# Mutating an antibody Fv against an archaeal VapC9 protein

An asparagine, able both to donate and to accept hydrogen bonds, sits among the basic and aliphatic side chains of a mostly helical site on the archaeal VapC9 PIN-like domain-containing protein. That site was the target for an antibody Fv. All structures and binding changes here were computed, not measured in the lab.

Target sequence: MKKKKVILDTNFLLIPGQFKIDIFTQIENLVKEPIVLCIINKSIKELNQLAVVGKEKDRFAAKLALVLIRQKNLKTLNSFATKRSVDDIIVRKADNNTYVATQDKALRKRLREKKAKIIGMRQKKYLVII

Starting Fv: VH: QVQLQQSGAELARPGASVKLSCKATGYTFTDYFIQWVKQRPGQGMEWIGAIVPEKGATRYTQKFKGKATLTADKSSSTAFMQLRSLASEDSAVYYCARGSLQNIFEPAYYWGQGTTLTVSS VL: QAVVTQESALTTSPGETVTLTCRSSTGAVTDRHFANWVQEKPDHLFTGLIGGTNNRQPGVPARFSGSLIGDKAALTITGAQTEDEAIYFCALFYDGIRVFGGGTKLTVL

A model of the two together, with the target as the first chain:
């Protein structure tokens, strides 16, 4: 039985530090299927860049995200397309067996075309399937 | 083979500026950051700051804001540190060291050989 | 500003176990300080040994181990060798900035 993938974009991983929300517990409660939490390898680089050279608020949120990636054992999805954006990589990897956690409206439009399910945040408090 | 080759020794007068270089070979320059460290004889080390060459973004320890300016040239895979308004306390050995953007909590494994700066009147 | 303190010098003999310590002026050292250990050999030869308190870097001999002991970070060399004679620096993270100790000169006689 193949588990569903839940791909989190870089900015979604900043939410625990920015808004003090346990996004992982909420994702587990929202998705009624066995899941694998995933991140694109390039997102790890983006988080590390923020942690080193970002503004103070972003450094804290990125550092927490990096800790949570290890603590929650997020699976890293590798891409050899180093010139593509994280969003482009996510769209290429998305299918009908995929949830994508993102607040980006443009990315959401592209993901609907791939029949991927979308997880978003409402009222800076609650995650929903859109 | 990863190597960080630093520029040669510098002798400067008080009030002058100097620009130190750190040429990186053996890896993809934009996949890592470069950090800079000051070591005075018989003393510990001080972390000066870091640059992420891909976008040129920098961060400095407060003591070195205004003293040090970090830049990078992606085409030559070279990081630079300019020190301005030199004084005797700037006499030190300065190192560049490579930092991982996959885990920023790792120690630097690859260091330059150091550049000795002597500031004397 | 945080101050990181190390022993200035330690002496050991080949085959003995020696422990170097690293103390923070702000209180107990924890895993959130991500203690790093770096070895300096003659002619400014630096090598990273340990990161994240206890994670040995690739190629570092197994006799080097990192830990927390009491309120301090520690580097333990189990079965010291004459080639381990060096200066050892620890560094602790504070909001993404590394703060180095003064270094410990280890002599192996």
């Amino acid at each position: 039985m193949k588990k569903k993938k839940v791909i989190l974009d870089t900015n979604f991983l900043l939410i625990p530090g920015q808004f003090k929300i346990d996004i992982f517990t909420q994702i587990e409660n929202l998705v009624k299927e066995p899941i694998v939490l995933c991140i694109i390898n390039k997102s790890i680089k983006e988080l590390n860049q923020l942690a080193v050279v970002g503004k103070e608020k972003d450094r804290f949120a990125a550092k927490l995200a990096l800790v949570l990636i290890r603590q929650k054992n997020l699976k890293t999805l590798n891409s050899f397309a180093t010139k593509r954006s994280v969003d482009d990589i996510i769209v290429r990897k998305a299918d009908n067996n995929t949830y994508v956690a993102t607040q980006d409206k443009a990315l959401r439009k592209r993901l609907r075309e791939k029949k991927a399910k979308i997880i978003g945040m409402r009222q800076k408090k609650y995650l929903v399937i859109i | 083979q990863v190597q960080l080759q630093q520029s040669g020794a510098e002798l400067a007068r008080p009030g002058a500026s100097v620009k130190l270089s750190c040429k990186a070979t053996g890896y993809t320059f934009t996949d890592y950051f470069i950090q800079w460290v000051k070591q005075r004889p018989g003393q510990g080390m001080e972390w000066i700051g870091a640059i992420v060459p891909e976008k040129g973004a920098t961060r400095y320890t407060q003591k070195f804001k205004g003293k040090a300016t970090l830049t990078a040239d992606k085409s030559s895979s070279t990081a630079f540190m300019q020190l301005r308004s030199l004084a005797s306390e700037d006499s030190a050995v300065y190192y560049c060291a490579r930092g991982s953007l996959q885990n920023i909590f790792e120690p630097a494994y690859y260091w330059g050989q150091g550049t000795t700066l002597t500031v004397s009147s | 500003q945080a101050v990181v303190t190390q022993e200035s010098a330690l002496t050991t003999s080949p085959g003995e176990t020696v422990t170097l310590t690293c103390r923070s002026s702000t209180g107990a050292v924890t895993d959130r300080h991500f203690a790093n250990w770096v070895q300096e050999k003659p002619d400014h030869l630096f090598t990273g040994l340990i990161g994240g308190t206890n994670n040995r870097q690739p190629g570092v001999p197994a006799r080097f181990s990192g830990s927390l002991i009491g309120d301090k970070a520690a580097l333990t060399i189990t079965g010291a060798q004459t080639e381990d004679e060096a200066i050892y620096f620890c560094a602790l993270f504070y909001d993404g900035i590394r703060v180095f100790g003064g270094g410990t000169k280890l002599t192996v006689l």

Binder residues are marked HC (heavy chain) or LC (light chain), and unmarked residues belong to the target. Numbering is sequential along each chain and follows no antibody scheme.

In the starting model, HC D31 and HC E54 formed salt bridges with K45, while CDR-H2 covered Q49 and V53. CDR-H3 hydrogen-bonded to N48 and R70, and the light chain reached R59 and K63.

## LC D95L

The predicted effect of LC D95L was to weaken binding, and it was dropped. The aspartate in CDR-L3 had formed a salt bridge with R59, although it also lay near the like-charged E56. The leucine variant could not be placed on the target with confidence, so its contacts are unknown. The salt bridge may have been worth more than any relief from repulsion.

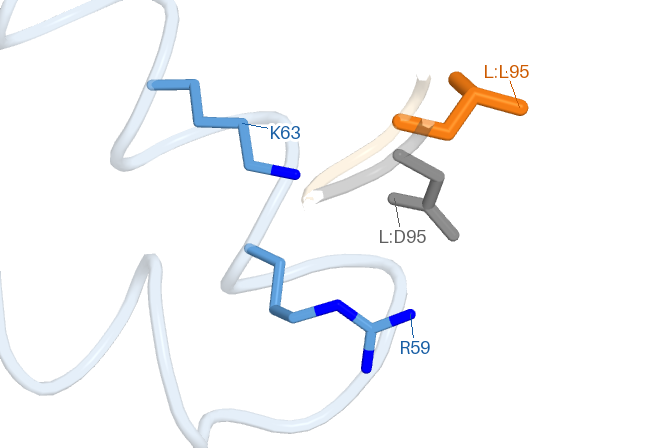
LC D95L with target R59 and K63, showing the old side chain in gray, the new one in orange and target residues in blue. Only one of the repeated predictions is pictured each time, with dashes for its possible hydrogen bonds; the text goes by what most predictions agree on, which may be fewer bonds.

## LC R32L

Predicted binding for LC R32L was stronger than for the starting design, and it became the best design so far. The CDR-L1 arginine had only grazed K63. Leucine packed against K63, L64 and V67 and made a backbone hydrogen bond with K63. An uncharged aliphatic side chain plausibly suits this hydrophobic patch beside a lysine.

The heavy chain contacts shifted too. HC Q102 gained a backbone hydrogen bond with N48, and HC F105 reached L66 and R70. HC E54 lost its hydrogen bond to Q49, and HC I104 left A51 and V52.

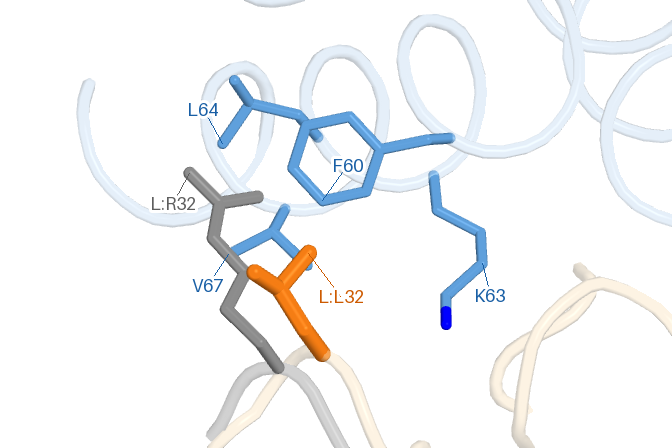
LC R32L near F60, K63, L64 and V67, with the old binder laid onto the new pose.

## HC I104L

As a result of HC I104L, predicted affinity rose, and the mutation was kept. In CDR-H3, isoleucine had rested against N48 and made a backbone hydrogen bond with it. Leucine retained the bond but packed against L66 instead. The two side chains are the same size, so the gain probably came from a shape that better reached this hydrophobic neighbor.

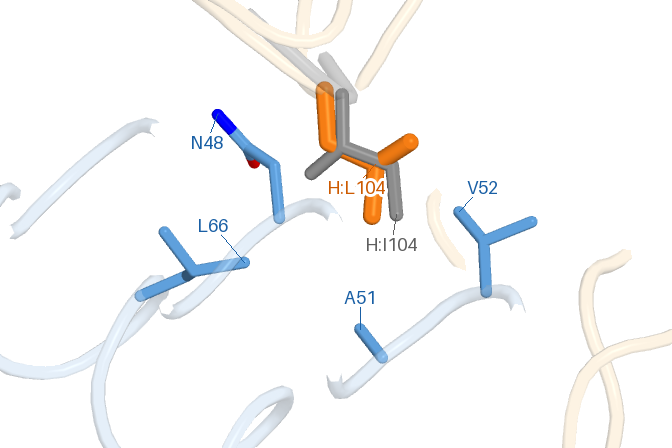
HC I104L with N48, A51, V52 and L66.

## HC L104N

With HC L104N in place, the target was predicted to be engaged less well than by the best design so far, so leucine stayed. Asparagine only brushed I44, N48, L66 and R70. The packing on L66 was gone, as were the backbone hydrogen bonds from HC 104 and HC Q102 to N48. A polar amide seems a poor substitute for a hydrocarbon side chain beside L66.

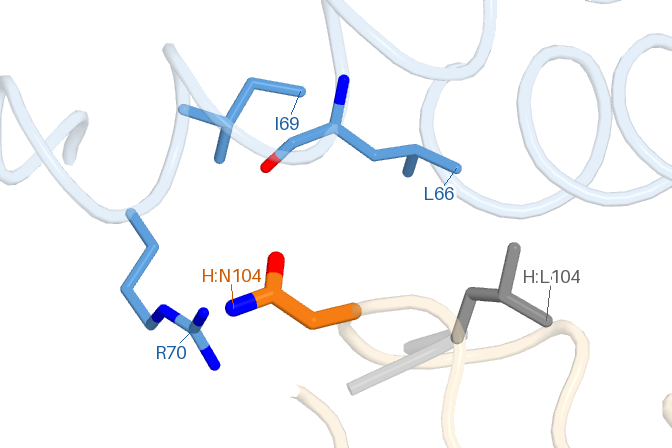
HC L104N near L66, I69 and R70, with the old binder laid onto the new pose.

## HC Q102Y

The prediction for HC Q102Y was reduced binding, and it was not adopted. Tyrosine kept the glutamine's backbone hydrogen bond with N48 and added packing against K45. However, HC L101 lost its own backbone bond with N48, and LC G52 and LC N54 lost their hydrogen bonds to R70. Fitting the ring into this version of CDR-H3 apparently cost more elsewhere than it gained locally.

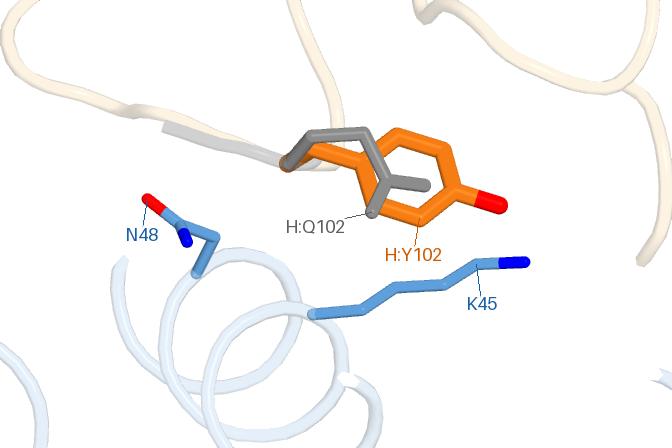
HC Q102Y with K45 and N48.

## LC L32R

Versus the best design so far, the reversion LC L32R was predicted to be a far weaker binder, and leucine was retained. Arginine still packed against L64 and V67 and kept the backbone bond with K63, while trading packing on K63 for F60. LC F93 also gained a backbone bond with K63.

These local contacts hardly explain so large a drop. Likelier causes are the positive charge beside K63 and the loss of the backbone bonds from HC Q102 and HC L104 to N48.

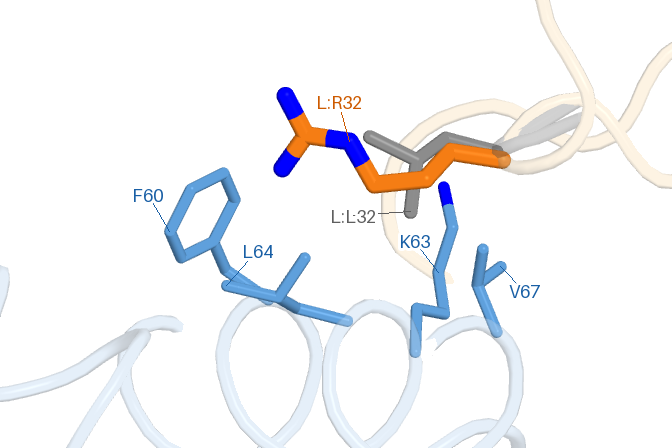
LC L32R with F60, K63, L64 and V67.

## HC L104P

The modelled effect of HC L104P was to strengthen binding, and it was carried forward. Proline gave up the leucine's backbone bond with N48 but packed against I44 as well as L66. HC S100 gained a backbone bond with N48 as HC Q102 lost one, and HC R59 settled against V53.

Across the residues tried at HC 104, nonpolar contact with L66 tracked the predictions better than that position's hydrogen bond did. Proline may also have stiffened the loop in a useful shape.

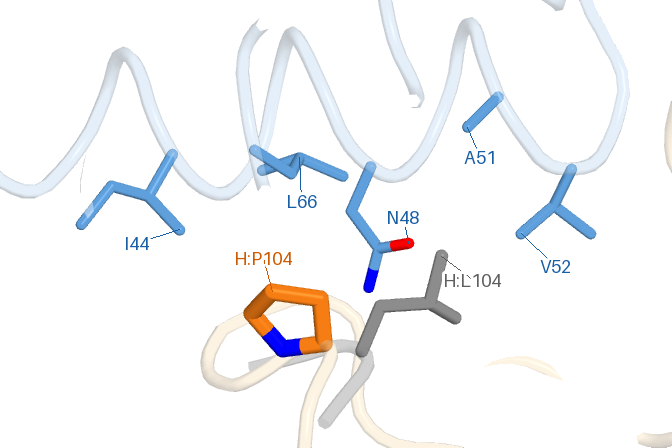
HC L104P with I44, N48, A51, V52 and L66.

## HC A57K

Predicted binding for HC A57K was about level with the best design so far, and alanine stayed. Both residues packed against V53 from CDR-H2. The longer side chain found no additional partner for its charge.

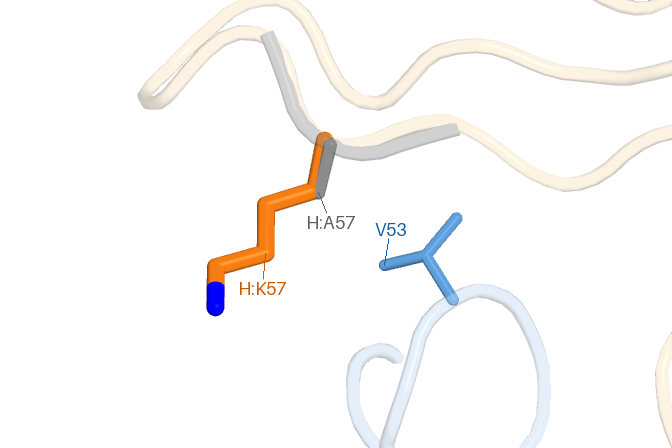
HC A57K with V53.

## HC Q102Y with HC P104 present

As a result of HC Q102Y on this background, predicted affinity increased, and tyrosine was adopted. Glutamine had by now lost its bond with N48 and only skimmed I44. Tyrosine packed against N41 and K45, where a flat ring can lie along the lysine's aliphatic stem.

The only sequence difference from the earlier, unfavorable attempt was proline at HC 104. It presumably arranged the loop so that the ring fitted without disturbing other contacts.

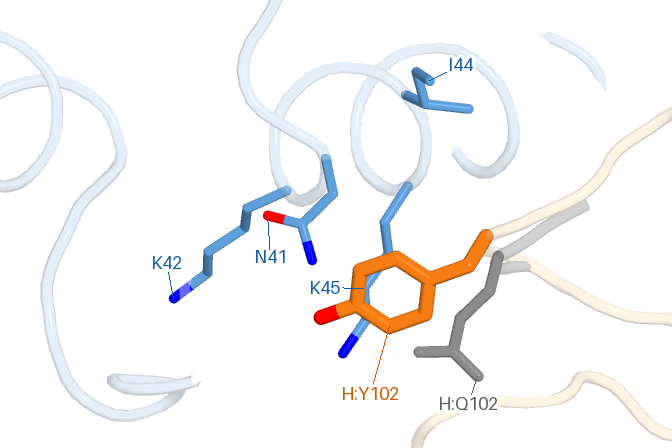
HC Q102Y with N41, K42, I44 and K45.

## LC D31E

With LC D31E in place, the target was predicted to be engaged about as well as before, so the mutation was not kept. The CDR-L1 aspartate had made only glancing contact with V67 and R70. The longer glutamate packed against V67 and formed a salt bridge with R70. Such ion pairs often add little, because both charges must shed water to meet.

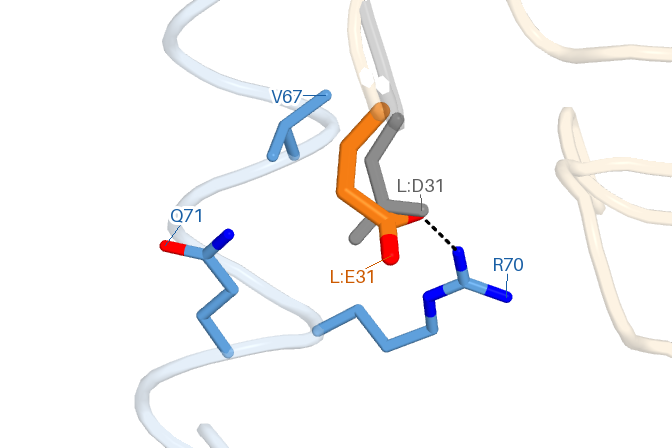
LC D31E with V67, R70 and Q71.

## HC G99R

The prediction for HC G99R was enhanced binding, and it joined the best design so far. Neither glycine nor arginine at this CDR-H3 position touched the target consistently. Elsewhere, HC F33 gained packing on N48 and HC R59 on V52, while HC T30 lost its backbone bond with K45 and LC F34 left K63. The effect was probably indirect, perhaps through loop shape, but the contacts do not establish a cause.

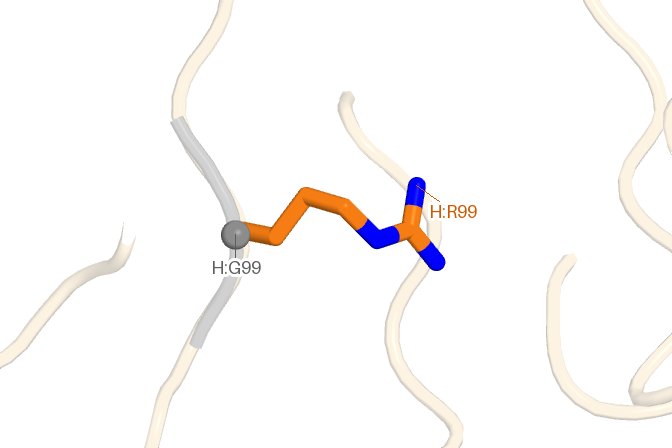
HC G99R, with no target residue close enough to be drawn.

## HC A57K with HC R99 and HC Y102 present

Versus the best design so far, HC A57K was predicted to be a roughly equal binder, and alanine was again retained. Lysine simply took over the contact with V53. Even with CDR-H3 altered, extra length and charge offered no evident advantage here.

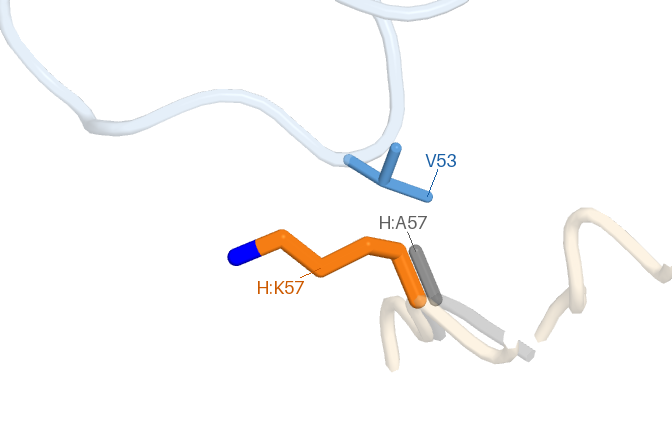
HC A57K beside V53.

## LC I97V

The predicted effect of LC I97V was to leave binding about as it was, and isoleucine stayed. Neither residue made lasting contact with the target from this part of CDR-L3, so trimming one carbon had little to act on.

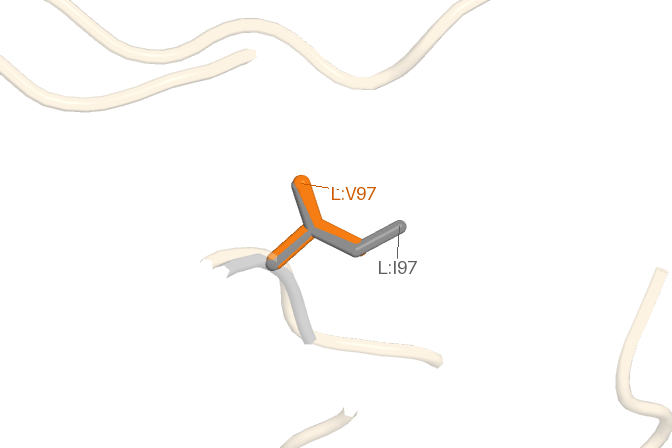
LC I97V, with no target residue near enough to be drawn.

## LC D31I

Predicted binding for LC D31I was about the same as for the best design so far, and it was not adopted. Where aspartate had grazed V67 and R70, isoleucine packed against V67 and Q71, and LC F34 regained K63. Like glutamate, it added contacts without a clear benefit, suggesting a tolerant position.

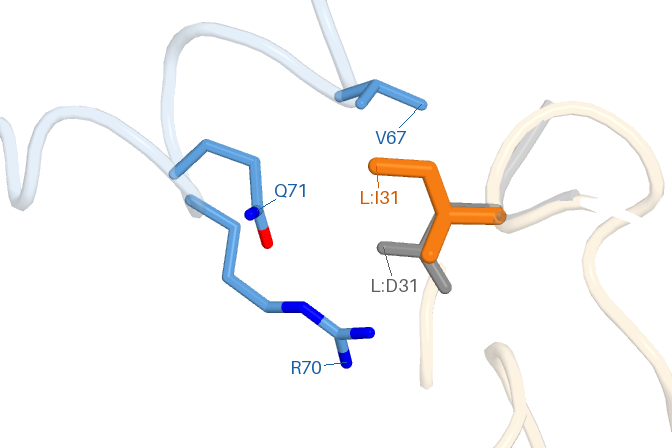
LC D31I with V67, R70 and Q71.

## The best design

The best design overall carried HC G99R + HC Q102Y + HC I104P + LC R32L. It was predicted to bind far better than the starting Fv, with a confidently modelled interface.

Final Fv: VH: QVQLQQSGAELARPGASVKLSCKATGYTFTDYFIQWVKQRPGQGMEWIGAIVPEKGATRYTQKFKGKATLTADKSSSTAFMQLRSLASEDSAVYYCARRSLYNPFEPAYYWGQGTTLTVSS VL: QAVVTQESALTTSPGETVTLTCRSSTGAVTDLHFANWVQEKPDHLFTGLIGGTNNRQPGVPARFSGSLIGDKAALTITGAQTEDEAIYFCALFYDGIRVFGGGTKLTVL

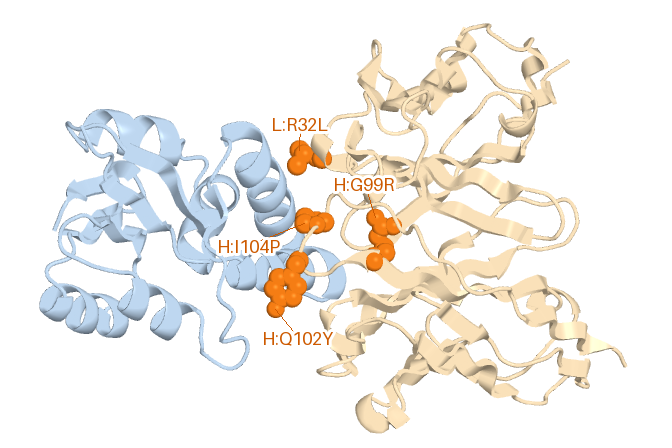
The whole final complex, with the target in pale blue, the binder in pale orange and side chains that differ from the start as orange spheres.

## What this target wants from a binder

The predictions favored nonpolar side chains on the target's aliphatic patches: leucine at LC 32 against K63, L64 and V67, and proline, ahead of leucine and isoleucine, at HC 104 against L66. Tyrosine at HC 102 was favored against N41 and K45, but only with that proline present. Arginine was preferred to glycine at HC 99 despite making no steady contact.

Polar anchors completed the modelled interface. N48 hydrogen-bonded to the backbone of HC S100 and HC L101, and R70 to LC G52 and LC N54. The acidic HC E54 and LC D95 paired with K45 and R59, respectively. HC F33, HC V52 and LC F93 covered the stretch from N48 to V53. Of these binder positions, only LC 95 was varied.

The predictions argued against arginine at LC 32, asparagine at HC 104 and leucine in place of LC D95. The mutations tried at LC 31, LC 97 and HC 57 made little predicted difference, even when they added contacts.